A minibinder against a phage protein of the TIGR02594 family

The surface covered by the binder consisted of a short helical stretch, the edges of nearby strands and several loops, one of them rich in glycine and basic residues. It belonged to a TIGR02594 family protein from an uncultured Caudovirales phage, possibly a single domain of that protein. Nothing here was measured: every structure and every effect on binding was computed.

Target sequence: MNPPIPMMEPMWLTSARNRIGTREIPGPKTNALILKWWGLIRAPFKDDETPWCAGFVGGTLEECGVQSTRSASALSYLTWGQPLHGPIPGAIAVKRRKGGGHVTFVAGADGRGNLWCVGGNQGDAVSMALYPQNVFETFRWPFNVKLINSPLAVTASSGGAGTTKEA

Starting binder, 89 residues: MSEELDKLILEFRPAALKLGKKYGYSKKDSAFSYLDALDAIKFAAERKNLDDVELIVDVALKSVDPNDESEKEAYKILKKIREFVRKNR

Computed backbone of the complex, before any changes:
């Protein structure tokens, strides 16, 4: 298959994709990468049972030299950086959920109103999950970083959006 | 920082913990999800950014049911924070 012109994406999205499959470890032991992300955002947690989506997003940003909110709060990303008019590759997306929020990176679309998002604590792992675009309160981008003018890659979905557990 | 806003944030913490326990976010007694909103509100308030406080409170209010007995205290305190911010920005 001949892929389209290579999609331009920010380093933090590429880094996030490379972490797909990172999982919580059952029991008292904690995955070393989750511990690393907690440390990078200066959070006091030493476990992988505290919801860690903001740890993943913030830790990934810090690994790429972009200052995160330095907060374990997913809702801290509601006001982080600059707002975007819509999703682009690598946008930081924030949604509500009962009991708080979820934060994830936009990676693509399914062509049917849903976004493929790579994030932490999606199904107890770093994973690619499908979300309706309209669940997101905001799409964010770092201050003073040039917007990437690339379209979202379209990959057909096999199931409905909204079946992924978060935290 | 305003003493009244600090008081409201302190009042919100027990309500946030109750909601976190309700939704089972942690095996620890840490109600991270509504502490999520609390922590975001505290961060914005400490930076004296009342516009950010209001935005975060508005989003949090959409996730709290004012008709549910276990959630209505959180709702009431979030509304008080919003009213304070609206009067003082």
């Amino acid at each position: 298959m001949n892929p389209p012109i290579p999609m331009m994406e920010p380093m933090w999205l590429t880094s996030a994709r490379n972490r797909i499959g990172t999982r919580e470890i059952p029991g008292p032991k904690t995955n070393a990468l989750i511990l690393k992300w907690w440390g990078l955002i200066r959070a006091p947690f030493k476990d992988d049972e505290t919801p860690w989506c903001a740890g993943f997003v913030g830790g990934t940003l810090e690994e790429c030299g972009v200052q995160s909110t330095r907060s374990a709060s997913a809702l801290s990303y509601l006001t982080w950086g600059q707002p975007l008019h819509g999703p682009i590759p690598g946008a930081i997306a924030v949604k509500r959920r009962k009991g708080g929020g979820h934060v994830t990176f936009v990676a693509g679309a399914d062509g049917r109103g849903n976004l493929w998002c790579v994030g932490g604590n999606q199904g107890d792992a770093v994973s690619m999950a499908l979300y309706p675009q309209n669940v997101f309160e905001t799409f964010r981008w770092p201050f003073n970083v040039k917007l990437i003018n690339s379209p979202l890659a379209v990959t057909a979905s096999s199931g409905g959006a909204g079946t992924t557990k978060e935290a | 920082m305003s003493e009244e806003l600090d008081k409201l944030i302190l009042e919100f913490r027990p309500a946030a913990l109750k909601l976190g326990k309700k939704y089972g976010y942690s095996k620890k007694d840490s109600a991270f999800s509504y502490l999520d909103a609390l922590d975001a509100i505290k961060f914005a308030a400490e930076r004296k950014n009342l516009d950010d406080v209001e935005l975060i409170v508005d989003v949090a209010l959409k996730s709290v049911d004012p008709n549910d007995e276990s959630e209505k205290e959180a709702y009431k305190i979030l509304k008080k924070i919003r009213e304070f911010v609206r009067k003082n920005r």

At the outset, the binder's third helix laid Asp52, Leu55, Ile56 and Val59 over target Leu78 and Thr79, while its Lys62 paired with target Glu137. From the second helix, Asp36 and Ala40 met the target segment from Ser73 to Ser76. Binder Tyr23, Tyr25, Ser33 and Tyr34 lay along the target loop from Arg97 to Gly99. Each mutant was compared with the best design up to that point, called the reference, which was initially the starting binder.

When L55A was introduced, the predicted verdict for binding was severe impairment. Leu55, in the binder's third helix, had rested against target Leu78 and Thr79, and the alanine mutant could not be placed reliably on the target. A methyl group was presumably too short to cover this nonpolar patch.

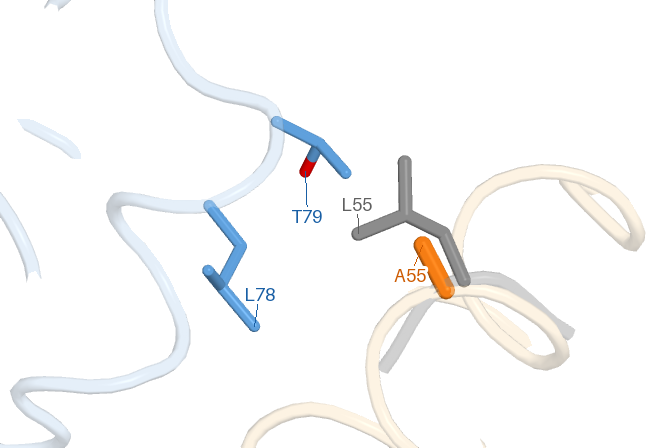
L55A overlaid on the reference pose near target Leu78 and Thr79, with the old side chain gray, the new one orange and target residues blue. Only one of the repeated predictions is pictured each time, with dashes for its possible hydrogen bonds; only those that persist from model to model count as bonds in the text.

With I56Y adopted, the target was expected to be held far more weakly. Binder Ile56 had touched target Leu78, and no dependable binding mode emerged with tyrosine. The long, rigid ring may have needed more room than this position offered.

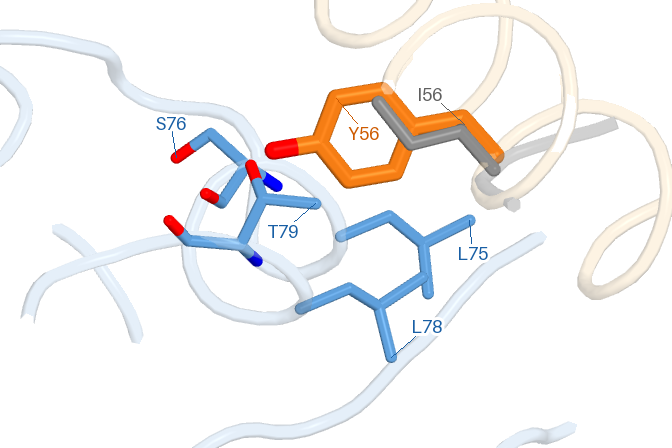
I56Y overlaid on the reference pose, with target Leu75, Ser76, Leu78 and Thr79.

Introduced into the binder, L55H greatly impaired predicted binding. Histidine preserved more bulk than alanine opposite target Leu78 and Thr79, yet the complex again had no trustworthy arrangement. Together the two mutants suggested that position 55 needed both the reach and the hydrophobic character of leucine.

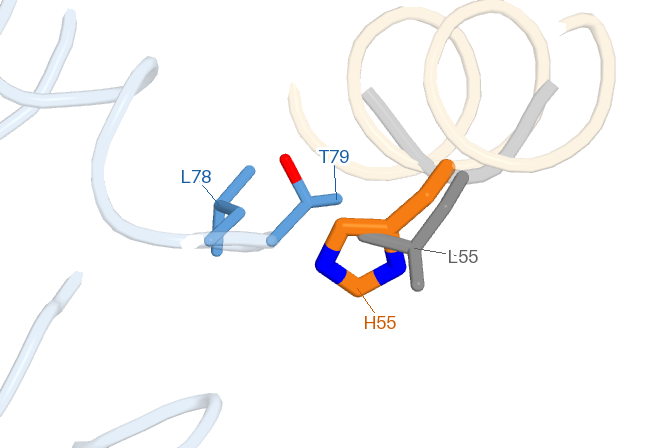
L55H overlaid on the reference pose, with target Leu78 and Thr79.

With D52M, the binder was modelled as binding much less avidly. Asp52, early in its third helix, had lain against target Thr79, whereas the methionine mutant found no well-defined position on the target. A longer, nonpolar side chain apparently did not suit this spot.

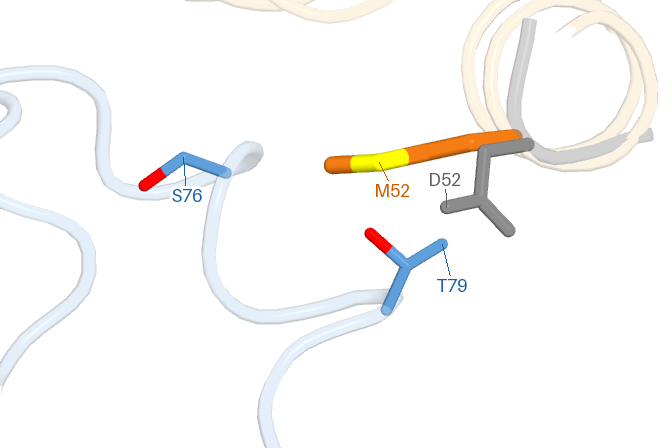
D52M overlaid on the reference pose, with target Ser76 and Thr79.

K27A was marked in the prediction as a much worse binder. Lys27, in a binder loop, had only grazed target Glu49, and alanine made no lasting contact. The binder moved, separating its Ala40 from target Ser76 and its Lys62 from the like charge of target Arg96. The faint original contact did not account for so large an effect.

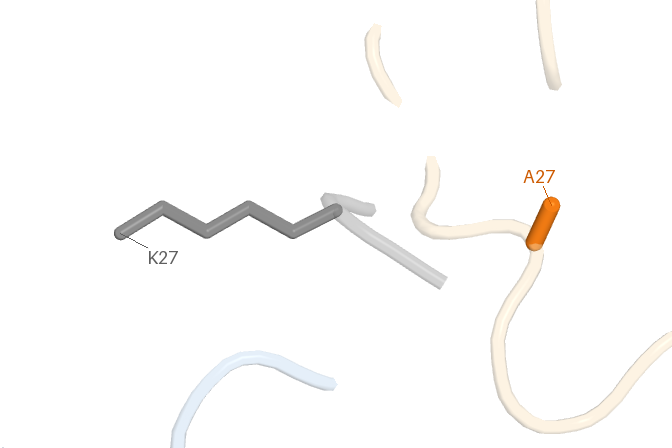
K27A with the reference binder overlaid on the new pose, and no target residue near enough to be drawn.

When K62F was made, the computed verdict was a large loss of binding. Lys62, in the binder's third helix, had formed a salt bridge with target Glu137 while leaning on target Arg96, despite their shared positive charge. The mutant gave no reliable complex. Phenylalanine removed that repulsion but also the ion pair, which was plausibly worth more.

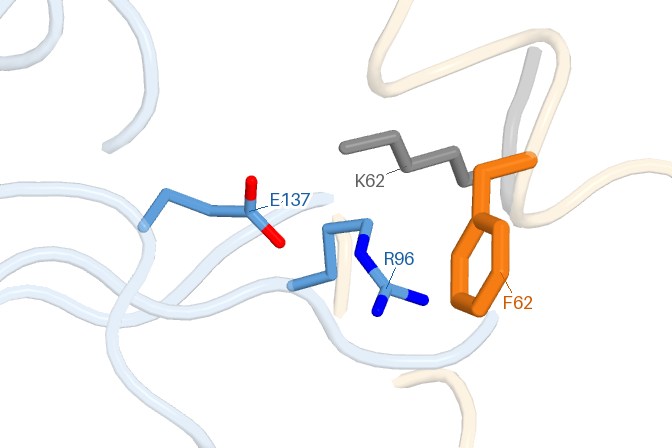
K62F overlaid on the reference pose, with target Arg96 and Glu137.

Under K27N, the predicted hold on the target became far weaker. Asparagine did not maintain the lysine's glancing contact with target Glu49. Binder Phe43 gained contact with target Ser71 and Ser76, but binder Asp36 no longer pressed against target Leu75, nor Ala40 against target Ser76. Polarity alone did not seem to replace lysine.

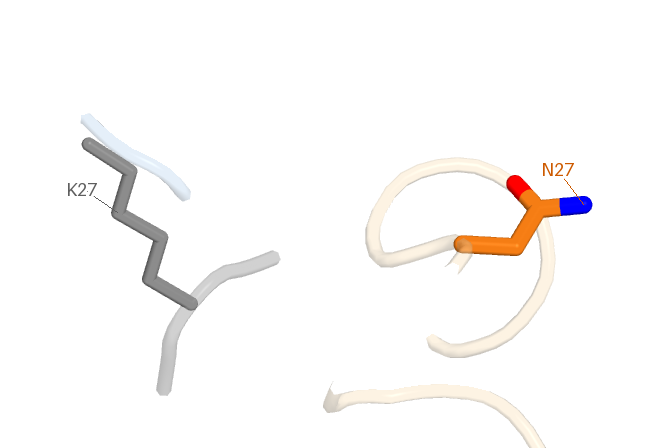
K27N with the reference binder overlaid on the new pose, and no target residue near enough to be drawn.

Introduced into the binder, S33M improved predicted binding. Ser33, in the loop before the second helix, had touched target Gly99 and hydrogen-bonded to its backbone. Methionine gave this up and reached target Pro44, whose nonpolar ring was a natural partner for a flexible hydrophobic chain. Binder Tyr23 now met target Gly99, and the close approach of like charges between binder Lys62 and target Arg96 disappeared. Any of these adjustments could have contributed. The mutant became the reference, and subsequent mutants carried Met33.

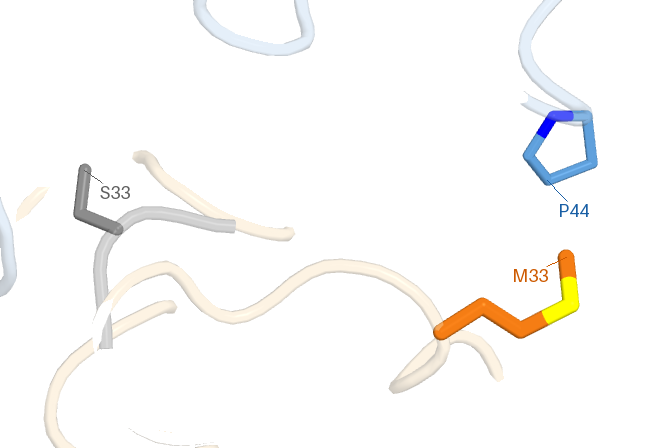
S33M with the previous reference overlaid on the new pose, showing target Pro44.

With A40Y, the binder was expected to bind far less avidly. Ala40, in its second helix, had sat against target Leu75 and Ser76, and the tyrosine mutant could not be docked convincingly. Where a methyl group already reached the target, an aromatic ring probably held the surfaces apart.

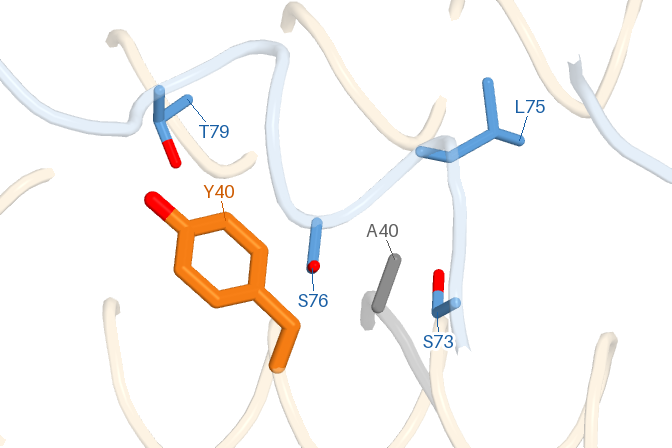
A40Y overlaid on the reference pose, with target Ser73, Leu75, Ser76 and Thr79.

E71W was judged by the calculation to be a much worse binder. Glu71, in a binder loop, had made a salt bridge with target Lys98. Tryptophan offered no complementary charge, and the placement of the binder became uncertain, perhaps for that reason or because of the added bulk.

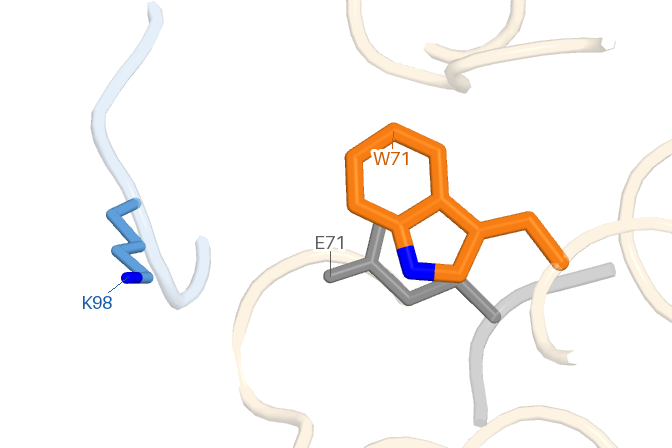
E71W beside target Lys98.

When D52N was introduced, the predicted verdict was impairment, though milder than with methionine. Asparagine kept the contact with target Thr79, while binder Tyr23 lost touch with target Gly99. Because the two side chains were nearly the same shape, the result pointed to some role for the negative charge, although the contacts revealed no partner for it.

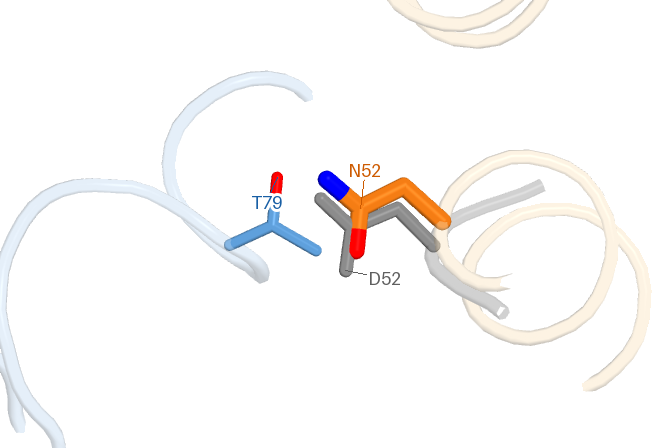
D52N beside target Thr79.

With Y25W adopted, the target was predicted to be held much more weakly. In the reference, Tyr25 of the binder loop had nestled among target Pro51, Arg97 and Gly99. Tryptophan retained only Pro51, and binder Tyr23 also withdrew from Gly99. The broader ring, lacking the hydroxyl, seemed a poor fit between these target loops.

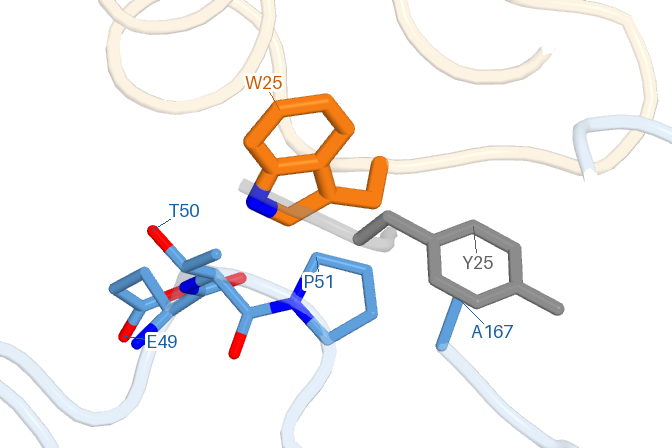
Y25W with the reference binder overlaid on the new pose, showing target Glu49, Thr50, Pro51 and Ala167.

Introduced into the binder, D36N sharply impaired computed binding. Asp36, in the second helix, had hydrogen-bonded to target Ser73 through both backbone and side chain, and to the backbone of target Ala74, Leu75 and Gly101. No credible complex remained with asparagine. A carboxylate is well suited to the exposed backbone NH groups at the start of a helix, as at Ala74 and Leu75. The amide removed the charge and replaced an acceptor with a donor, which likely broke this network.

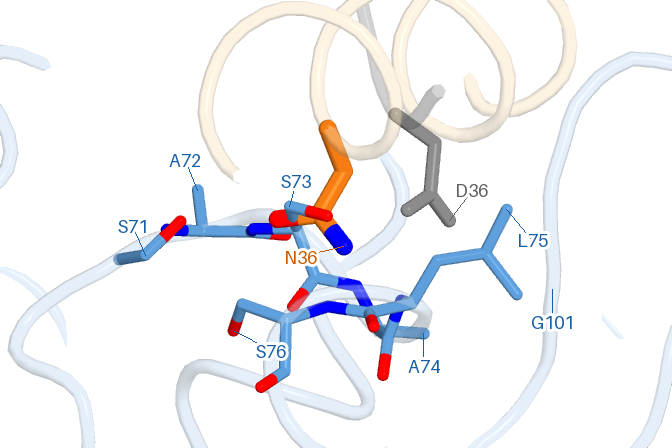
D36N overlaid on the reference pose, with target Ser71 through Ser76 and Gly101.

With K27F, the binder was predicted to bind much less avidly. Like alanine and asparagine, phenylalanine made no persistent contact where lysine had brushed target Glu49. All three lacked a positive charge, so longer-range attraction or an effect on the binder's own loop was conceivable, but the contacts left the cause open.

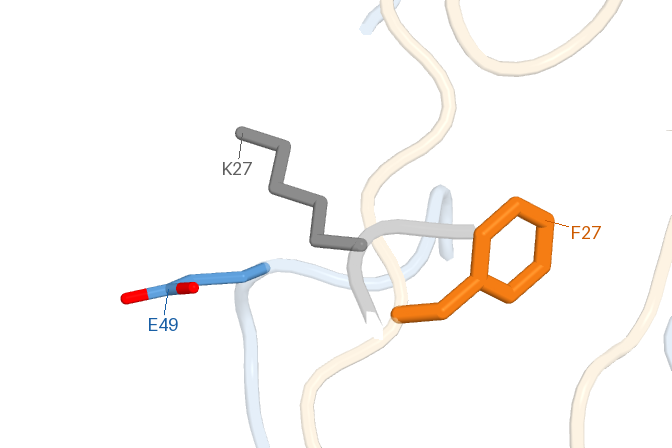
K27F near target Glu49.

I56V was marked in the prediction as a better binder. In the reference, binder Ile56 had touched both target Leu78 and Thr79, while valine, one carbon smaller, touched only Leu78. Considered alongside the tyrosine mutant, this suggested a tight space in which a compact branched residue let the helix settle more comfortably. This mutant, carrying S33M+I56V, became the reference.

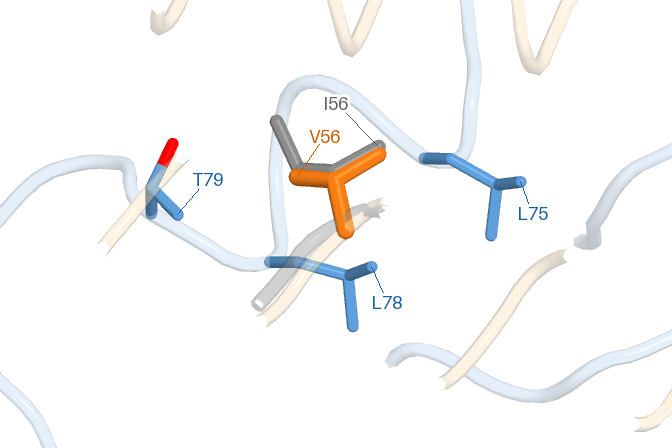
I56V with target Leu75, Leu78 and Thr79.

When Y23L was made, the modelled verdict was weaker binding. Tyr23, in the binder's first helix, had lain against target Lys98 and Gly99, and leucine kept neither contact. The binder repositioned, bringing its Phe32 to target Pro51, Met33 to target Gly99 and Phe43 to target Trp80, while its Tyr25 left Pro51. These new contacts apparently did not make up for the loss of a flat ring against the loop.

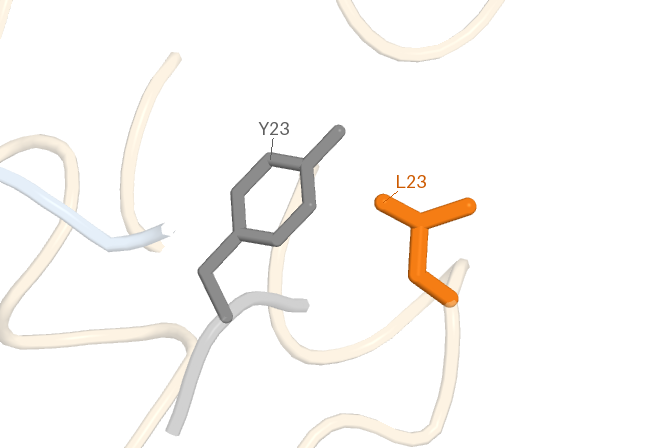
Y23L with the reference binder overlaid on the new pose, and no target residue near enough to be drawn.

Under F43R, the expected hold on the target was far weaker. Phe43, in the binder's second helix, had rested on target Thr69 and Ser76. Arginine instead hydrogen-bonded to the backbone of target Thr69 and Arg70, and the binder shifted. Its Tyr23 left target Lys98 and Gly99, its Tyr25 left target Pro51, and its Lys62 again neared the like charge of target Arg96. The new hydrogen bonds seemed to come at the expense of the wider fit.

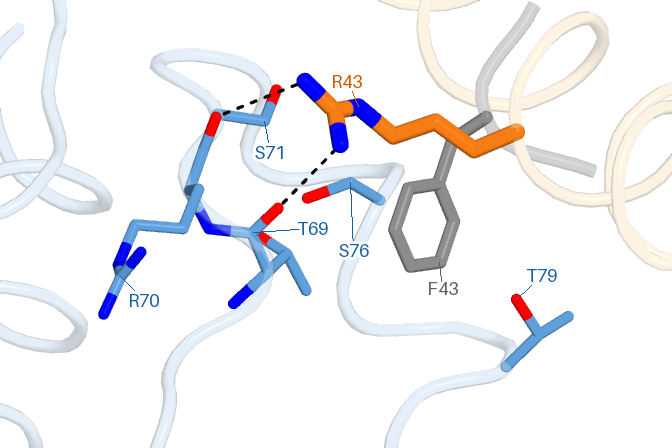
F43R with target Thr69, Arg70, Ser71, Ser76 and Thr79.

Introduced into the binder, D52P greatly impaired predicted binding. Aspartate had bordered target Thr79, and the proline mutant had no dependable placement. Proline removed the charge, as the other replacements here had, and may also have constrained the backbone of the third helix unfavorably.

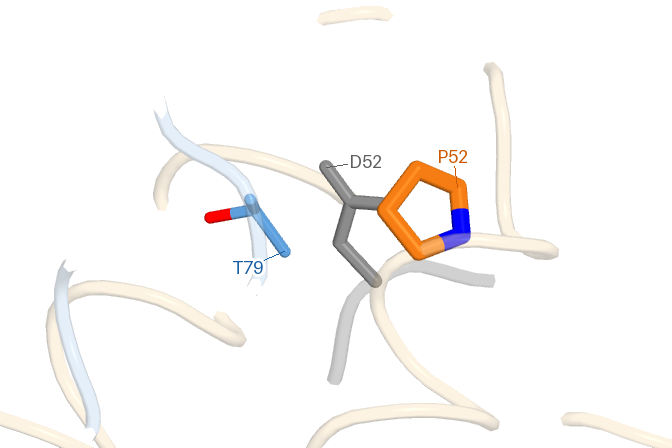
D52P overlaid on the reference pose, with target Thr79.

The best design overall was therefore S33M+I56V, predicted to bind better than the starting binder and modelled with a well-defined interface.

Final binder: MSEELDKLILEFRPAALKLGKKYGYSKKDSAFMYLDALDAIKFAAERKNLDDVELVVDVALKSVDPNDESEKEAYKILKKIREFVRKNR

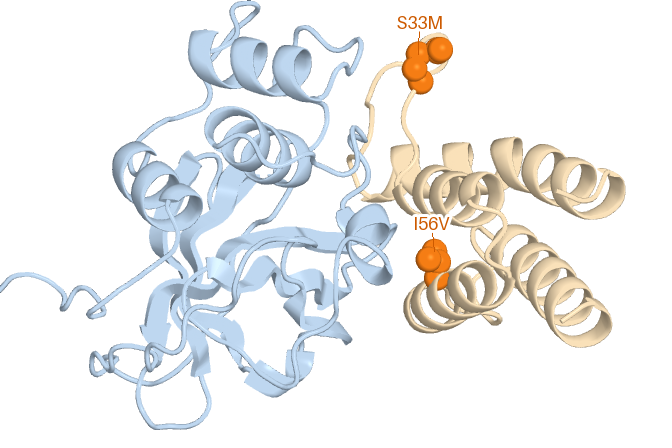
The final complex, with the target pale blue, the binder pale orange and the side chains that differ from the start as orange spheres.

The predictions favored a binder with aspartate at position 36, bonded to target Ser73 and the neighboring backbone, and a small residue at position 40 against target Leu75 and Ser76. Over target Leu78 they favored aliphatic side chains of fitted size: leucine at 55 and valine at 56, alongside the untested Val59. Aromatic residues covered the target's loops. Binder Tyr23 lay on target Lys98 and Gly99, Tyr25 hydrogen-bonded to target Arg97 and the backbone of Gly100 and Gly101, and Phe43 met target Thr69 and Ser76. Binder Tyr34, also untested, lay among target Phe45, Thr50, Ala72 and Ser73.

The predictions further favored lysine at 62 opposite target Glu137, and retention of binder Lys27, Asp52 and Glu71. Methionine was preferred to serine at 33, although neither Met33 nor Glu71 figured among the contacts of the final model. They disfavored large rings at 40 and 56, a shortened or polar residue at 55, replacement of the aromatic residues tested, and loss of any of the charges tested, even through a change as modest as aspartate to asparagine.